# Reading the interface between a minibinder and a PRC-barrel domain

The target is a PRC-barrel domain protein from Actinoplanes, and the binder is a helical minibinder of 63 residues. All structures and outcomes here come from computation, and none has been measured.

Target sequence: MTEKAEDLGEPVAYLVLKDGVPVYAPSGDRIGTVEHVLADEPEDVFHGLLIRTSDGHRFAAGDQVAGLYENGAILTEPGERLTRPSPDLPEGRHAGALKRAWDWLVQPR

Starting binder sequence: QPRPGETRRERRRRRLKRRAQRSLRAYLRFIRENEDNGGKANAVAIARRQAEALIRLLRELDQ

Folding the sequences together gives this model.
């Protein structure tokens, strides 16, 4: 872990968060990078971040994102506590967003 | 809906403004409905930060 969550710039809305910015745990440790911002365009609801990490993808729901900045994102918990997107539909408050994360990942581009 | 004489960049800017306004209203509604719910204190704090960022974005889009 070579970078800390310092000098991330000004807070930004999810609508203008750049793809590829680094993602940090509350400790300042780097978790990975933002691969995709998950939002419901018709409702303009922020669902969360799809994060590319060294051991696969993880999903941070909107209430697991402590802040979004010009140059990065900070989560409320460490990366290993985050859920992995899966074809198996989980239950709970984040199930719909996790399904959307999985669907985005597997769609042809 | 496209407007006469509007460039592609201007259209994107207008759409972004509309999305930011809608999102801000949703966050403000969530905050209002949950600000006295201690079980949602973290979610409310996060929502307030996003609302502030959306207000700032809207100010920039009006320049």
């Amino acid at each position: 872990m070579t970078e800390k969550a310092e000098d991330l710039g000004e807070p930004v809305a999810y609508l203008v968060l750049k793809d590829g910015v680094p993602v940090y745990a509350p400790s300042g440790d780097r978790i990975g990078t933002v691969e995709h911002v998950l939002a419901d365009e018709p409702e303009d609801v922020f669902h969360g971040l799809l994060i590319r990490t060294s051991d696969g993808h993880r999903f941070a729901a909107g209430d697991q994102v402590a802040g979004l900045y010009e140059n990065g994102a900070i989560l409320t918990e460490p990366g290993e506590r985050l859920t992995r997107p899966s074809p198996d539909l989980p239950e709970g408050r984040h199930a719909g967003a996790l399904k959307r994360a999985w669907d985005w990942l597997v769609q042809p581009r | 809906q496209p407007r006469p004489g509007e460039t592609r960049r201007e259209r994107r800017r207008r759409r972004l403004k509309r999305r930011a306004q809608r999102s801000l209203r949703a966050y403000l509604r969530f905050i209002r409905e949950n600000e006295d719910n201690g079980g949602k204190a973290n979610a409310v704090a996060i929502a307030r930060r996003q609302a502030e960022a959306l207000i700032r974005l809207l100010r920039e889009l009006d320049q």

The site combines loops and strands of the target. One loop, Pro11 to Val16, offers mostly nonpolar side chains and accessible backbone groups. An acidic stretch, including Glu41, Glu43 and Asp44, leads into a strand, and the segment from Asp63 to Leu68 supplies further surface. In the starting model, binder helix 1 meets target Tyr14, Leu15, Val16 and the acidic stretch, while helix 2 lies along the same loop and reaches target Asp63, Val65 and Ala66.

Each variant is made from, and compared with, the working design, meaning the best one so far. Replacements always refer to the binder.

## 1. Arg22His

Arg22His is predicted to strengthen binding to the target greatly. On helix 1, the arginine packs against target Asp44 and forms a salt bridge with it. Histidine makes a hydrogen bond to Asp44 instead, and packs against both it and target Glu43.

Neighboring contacts shift too. Binder Tyr27 gains packing on target Val45 and a hydrogen bond to the backbone of target Phe46, while binder Ser23 loses its contacts with target Tyr14. The compact ring may let the helix settle better against the strand. This variant becomes the working design.

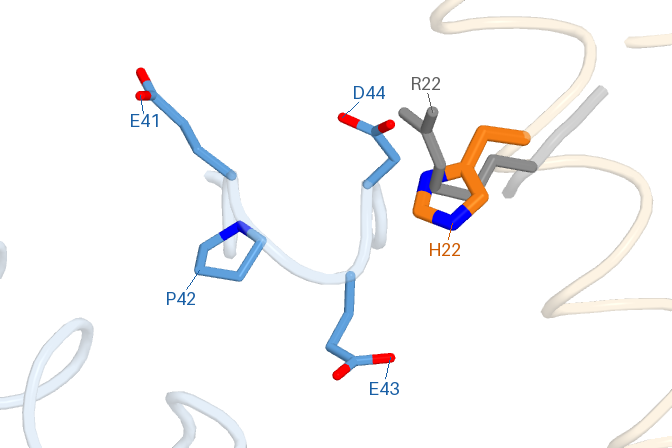
Arg22His beside target Glu41, Pro42, Glu43 and Asp44, with the old side chain in gray, the new one in orange and target residues in blue. Here and below, any dashes link polar atoms that lie close in one sampled model; the text counts only contacts that most of the models share.

## 2. Arg19Val

One would expect the Arg19Val variant to bind far more weakly than the working design. Arg19, on helix 1, packs against target Leu15 and Asp44 and pairs with the charge of Asp44. With valine, the model finds no reliable placement for the binder, so there are no new contacts to read. A purely nonpolar side chain may sit poorly beside the carboxylate, but that is an inference. Arg19 stays for now.

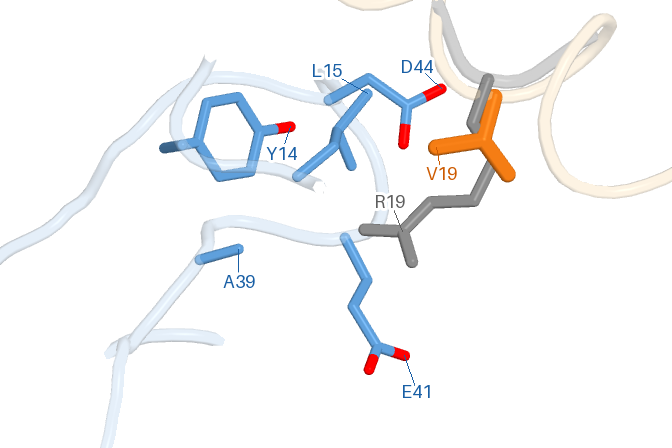
Arg19Val, laid onto the earlier design's pose, near target Tyr14, Leu15, Glu41 and Asp44.

## 3. Leu54Tyr

Consider Leu54Tyr. The predicted affinity is sharply lowered. Leu54, on helix 2, rests against target Ala13, and the tyrosine variant has no convincing bound arrangement. An alanine side chain is only a methyl group, so the helix probably lies close to the loop here, leaving little room for a rigid aromatic ring. The working design keeps leucine.

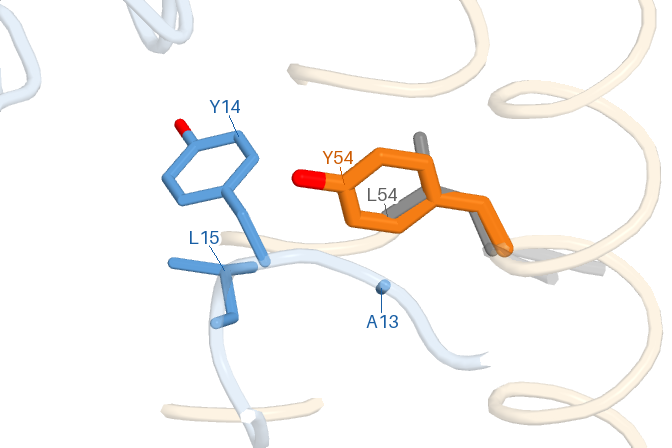
Leu54Tyr near target Ala13, Tyr14 and Leu15.

## 4. His22Tyr

Here His22Tyr is examined, and modelled binding is diminished by it. Tyrosine still packs on target Glu43, but loses both the packing and the hydrogen bond that histidine has with target Asp44. Binder Ser23 regains its contacts with target Tyr14, and binder Tyr27 loses its hydrogen bond to the strand backbone.

This partly reverses the shift seen with Arg22His. A ring alone is evidently not enough, and the size of histidine and the placement of its nitrogens probably matter. His22 is retained.

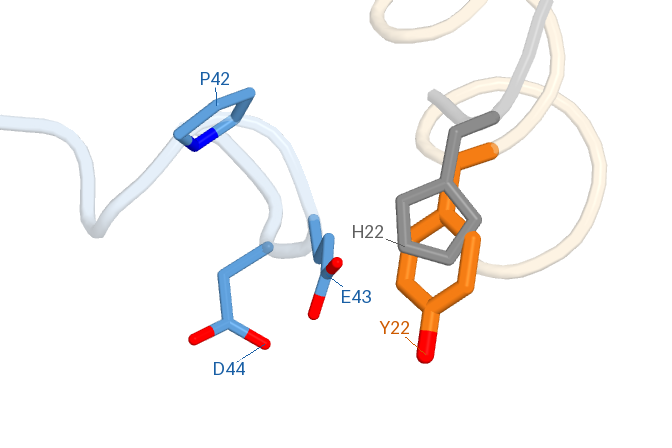
His22Tyr beside target Pro42, Glu43 and Asp44.

## 5. Ile46Phe

Ile46Phe strengthens predicted binding. In the working design, this helix 2 isoleucine only grazes target Gly62, Asp63 and Val65. Phenylalanine packs against the target's own Phe46 and its Leu68, both in strands. The longer, flat side chain seems to reach a hydrophobic patch that isoleucine misses, shielding it from water. Binder Phe46 joins His22 in the working design.

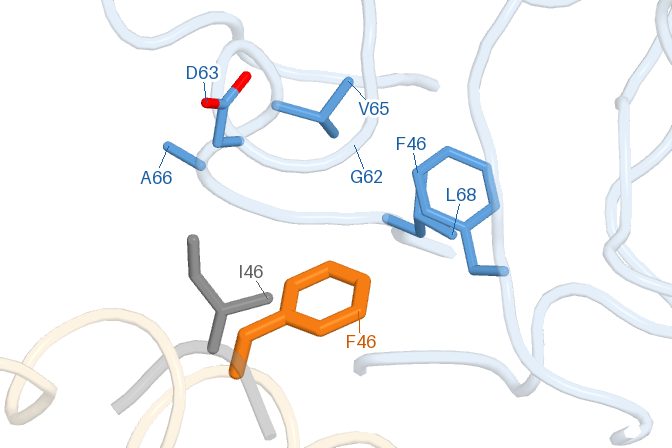
Ile46Phe among target Phe46, Gly62, Asp63, Val65, Ala66 and Leu68.

## 6. Ala26Asn

One would expect the Ala26Asn variant to bind about as tightly as the working design. Ala26, on helix 1, makes only glancing contact with target Glu43 and Val45. Asparagine forms hydrogen bonds to the side chain and backbone of Glu43. Such bonds replace ones that both partners could make with water, which may explain why they bring no clear gain. The replacement is not carried forward.

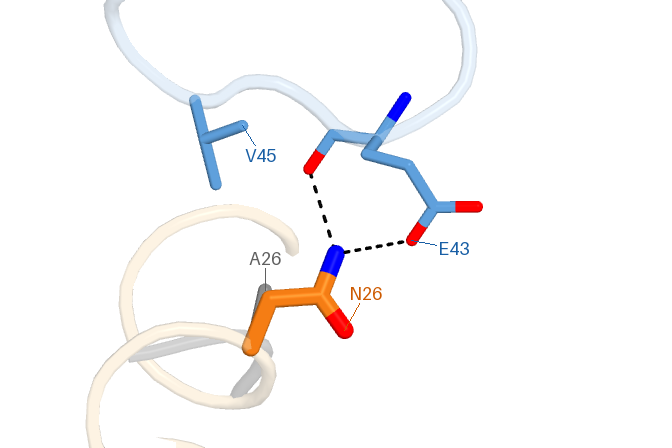
Ala26Asn near target Glu43 and Val45.

## 7. Arg56Val

Consider Arg56Val. The computed affinity is neither appreciably raised nor lowered. Arg56, on helix 2, donates a hydrogen bond to the backbone of target Pro11, whereas valine makes no persistent contact with the target. The bond appears dispensable, perhaps because holding a long, flexible side chain in place costs about as much as the bond returns. With nothing gained, Arg56 remains.

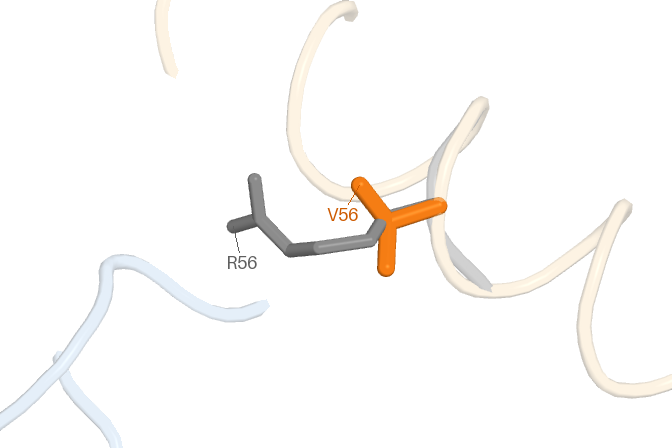
Arg56Val, with the old binder laid onto the new pose and no target residue close enough to be drawn.

## 8. Gln50Tyr

Here Gln50Tyr is examined, and predicted binding is severely diminished by it. From helix 2, Gln50 forms hydrogen bonds to the backbone of target Val12 and Tyr14 and packs on Ala13 between them. The tyrosine variant cannot be placed on the target with confidence.

A glutamine amide can donate and accept hydrogen bonds through separate atoms, which suits an exposed stretch of backbone. Tyrosine probably cannot match that geometry, and it adds bulk. Gln50 is kept.

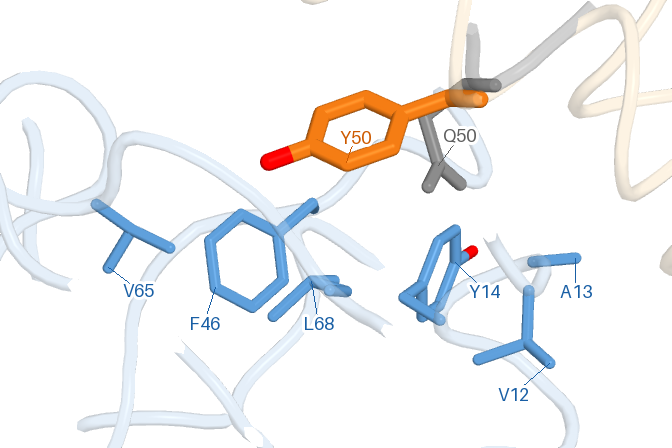
Gln50Tyr, laid onto the earlier design's pose, near target Val12, Ala13, Tyr14, Phe46, Val65 and Leu68.

## 9. Gln21Arg

Gln21Arg leaves modelled binding essentially unchanged. Neither side chain at this helix 1 position has a lasting contact with the target. Although the site has an acidic stretch, an added positive charge seems to offer little when it has no partner within reach. The working design stays as it is.

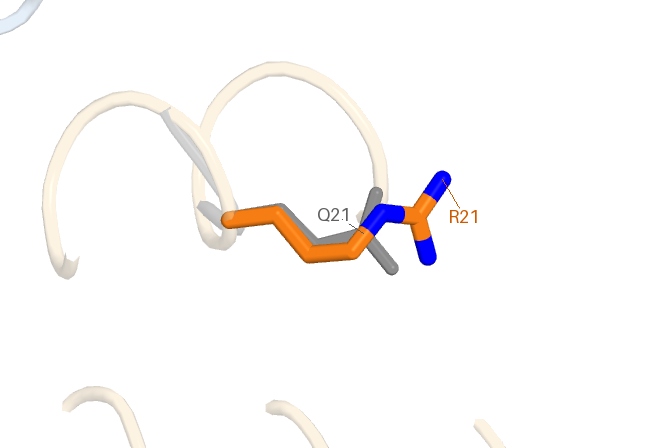
Gln21Arg, with no target residue close enough to be drawn.

## 10. Leu16Val

One would expect the Leu16Val variant to bind more weakly than the working design. Binder Leu16, on helix 1, packs against target Val16. A valine in the binder is one carbon shorter and no longer keeps steady contact. Both residues are hydrophobic, so the likely problem is reach, although valine is also less at home in a helix. Leucine is retained.

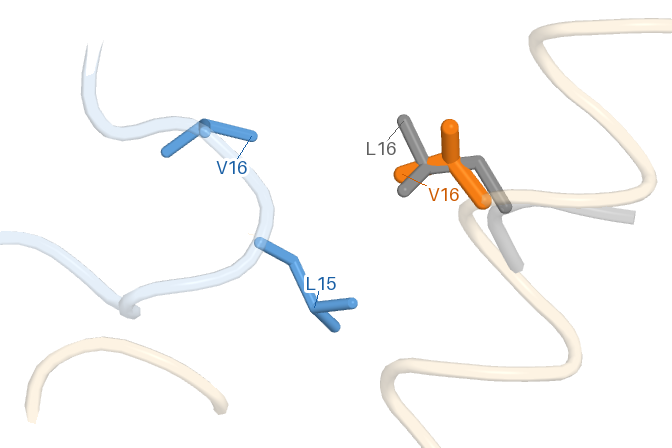
Leu16Val opposite target Leu15 and Val16.

## 11. Leu16Phe

Consider Leu16Phe. The predicted affinity stays about where it is. Phenylalanine preserves the packing on target Val16 and adds target Leu15. Elsewhere, binder Phe46 gains contact with target Gly67, while binder Arg19 loses its packing on Leu15. These changes may offset one another. Position 16 thus seems to need a certain length without rewarding extra bulk, and Leu16 stays.

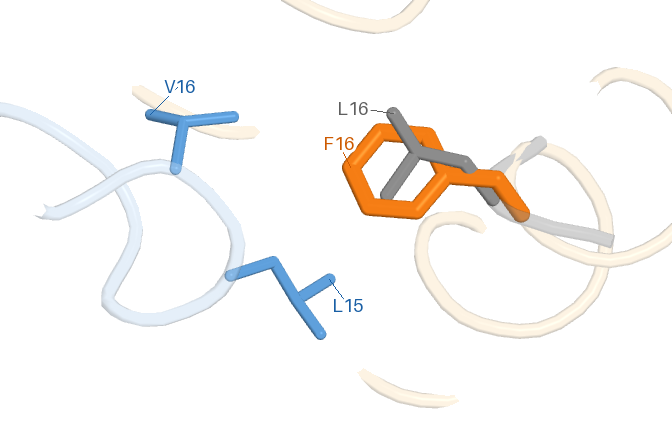
Leu16Phe opposite target Leu15 and Val16.

## 12. Phe46Lys

Here Phe46Lys is examined, and computed binding is greatly diminished by it. Lysine forms a hydrogen bond to the backbone of target Val65, but gives up the ring's packing on target Phe46 and Leu68. A flexible, charged side chain appears to be a poor substitute beside this hydrophobic patch. Together with the isoleucine comparison, this suggests that nonpolar coverage is what counts here. The binder keeps Phe46.

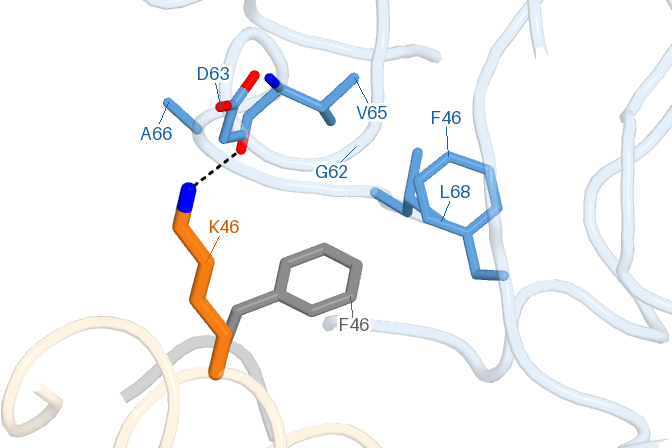
Phe46Lys among target Phe46, Gly62, Asp63, Val65, Ala66 and Leu68.

## 13. Gln50Phe

Gln50Phe is predicted to weaken binding markedly. As with tyrosine, no dependable bound pose emerges. Phenylalanine has no polar side-chain atoms to replace glutamine's hydrogen bonds to the backbone of target Val12 and Tyr14. Both aromatic replacements remove the amide and add bulk, so the two possible causes cannot be separated. Gln50 remains.

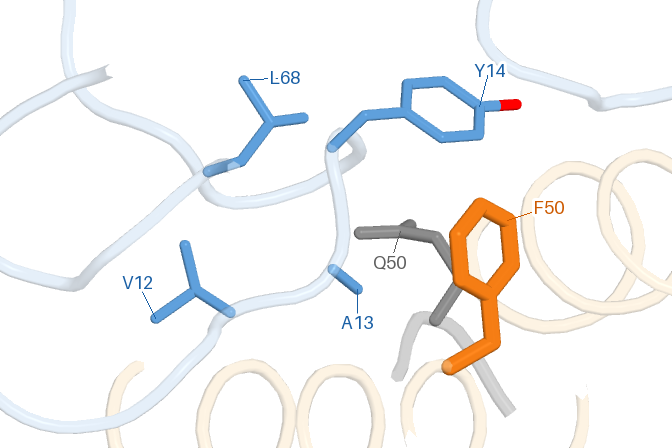
Gln50Phe, laid onto the earlier design's pose, near target Val12, Ala13, Tyr14 and Leu68.

## 14. Ser23Ala

One would expect the Ser23Ala variant to bind less tightly than the working design. Ser23, on helix 1, packs against target Asp44 and forms a hydrogen bond to its backbone. Alanine keeps the packing but lacks the hydroxyl, and the bond disappears. Unlike the bond from Arg56, this one seems valuable, perhaps because a short side chain makes it at close quarters, where water cannot easily substitute. Serine is kept.

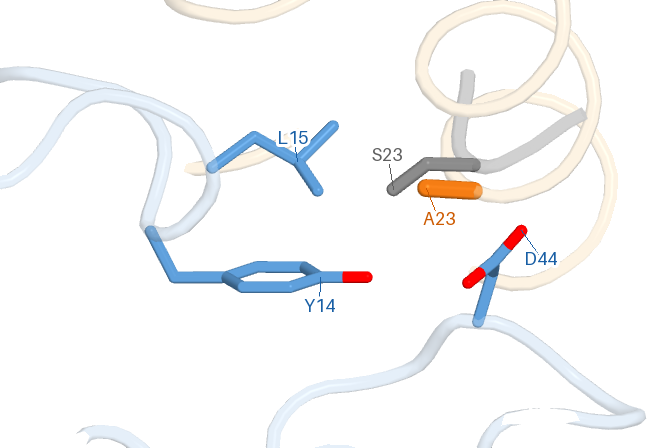
Ser23Ala near target Tyr14, Leu15 and Asp44.

## 15. Leu57Tyr

Consider Leu57Tyr. The modelled affinity falls steeply. Leu57, on helix 2, packs against target Val16, and with tyrosine the binder's position on the target becomes uncertain. As at position 54, a larger ring with a polar tip may disrupt a close aliphatic fit, though there is no trustworthy structure to confirm this. Leu57 stays.

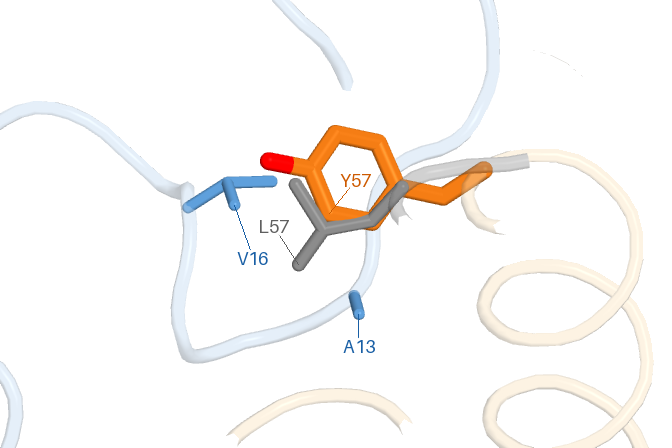
Leu57Tyr near target Ala13 and Val16.

## 16. Arg19Thr

Here Arg19Thr is examined, and predicted binding is enhanced by it. Threonine packs against target Leu15 and Asp44, as arginine does, but without the salt bridge.

This sheds light on Arg19Val. Threonine is also short, branched and uncharged, so neither those features nor the lost salt bridge can alone explain the valine result. Threonine's hydroxyl may suit the surroundings of Asp44 better than a methyl group does. No new hydrogen bond appears, however, and the contacts do not explain the gain. Thr19 enters the working design.

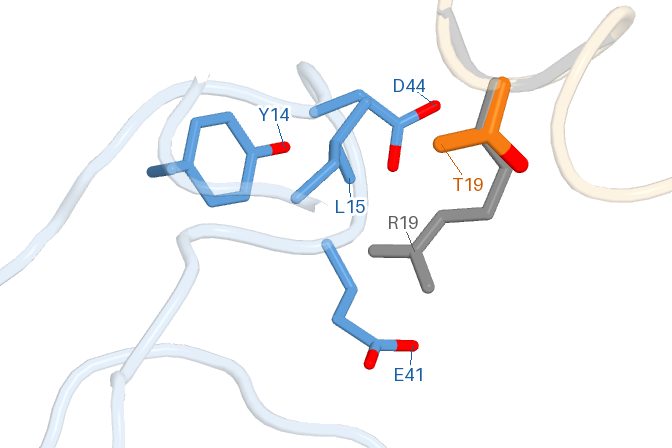
Arg19Thr near target Tyr14, Leu15, Glu41 and Asp44.

## The resulting design

The best design overall is Arg19Thr + Arg22His + Ile46Phe. It is predicted to bind far better than the starting design, with a confidently modelled interface.

Final binder sequence: QPRPGETRRERRRRRLKRTAQHSLRAYLRFIRENEDNGGKANAVAFARRQAEALIRLLRELDQ

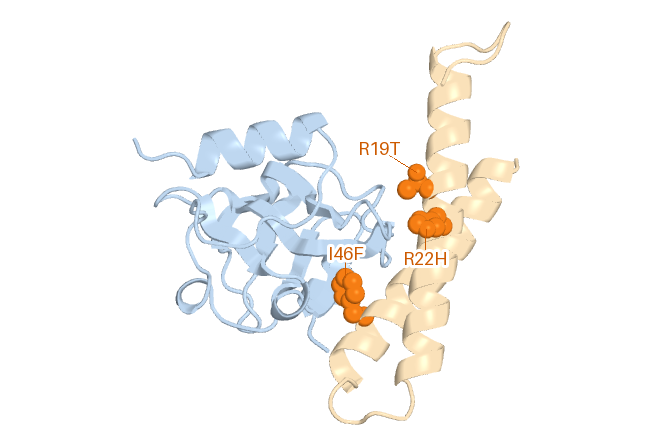
The whole final complex, with the target in pale blue, the binder in pale orange and the side chains that differ from the start as orange spheres.

## What this target wants from a binder

Along helix 1, the predictions favor compact polar side chains around target Asp44: threonine at 19, histidine at 22 and serine at 23. At 19 and 22, these are preferred to arginine despite its salt bridges. Position 16 needs a hydrophobic residue long enough to reach the target's loop, either leucine or phenylalanine.

Along helix 2, they favor phenylalanine at 46 to cover target Phe46 and Leu68, glutamine at 50 to bond with the loop backbone, and leucines at 54 and 57 against target Ala13 and Val16. Binder Tyr27, Arg49 and Ala53 also make contacts, but their importance is untested. The replacements tried at 21, 26 and 56 make little predicted difference.

The predictions argue against aromatic rings at 50, tyrosine at 22, 54 or 57, valine at 16 or 19, alanine at 23 and lysine at 46. Overall, they favor side chains whose size and polarity match the local surface over simply adding charge, bulk or hydrogen bonds.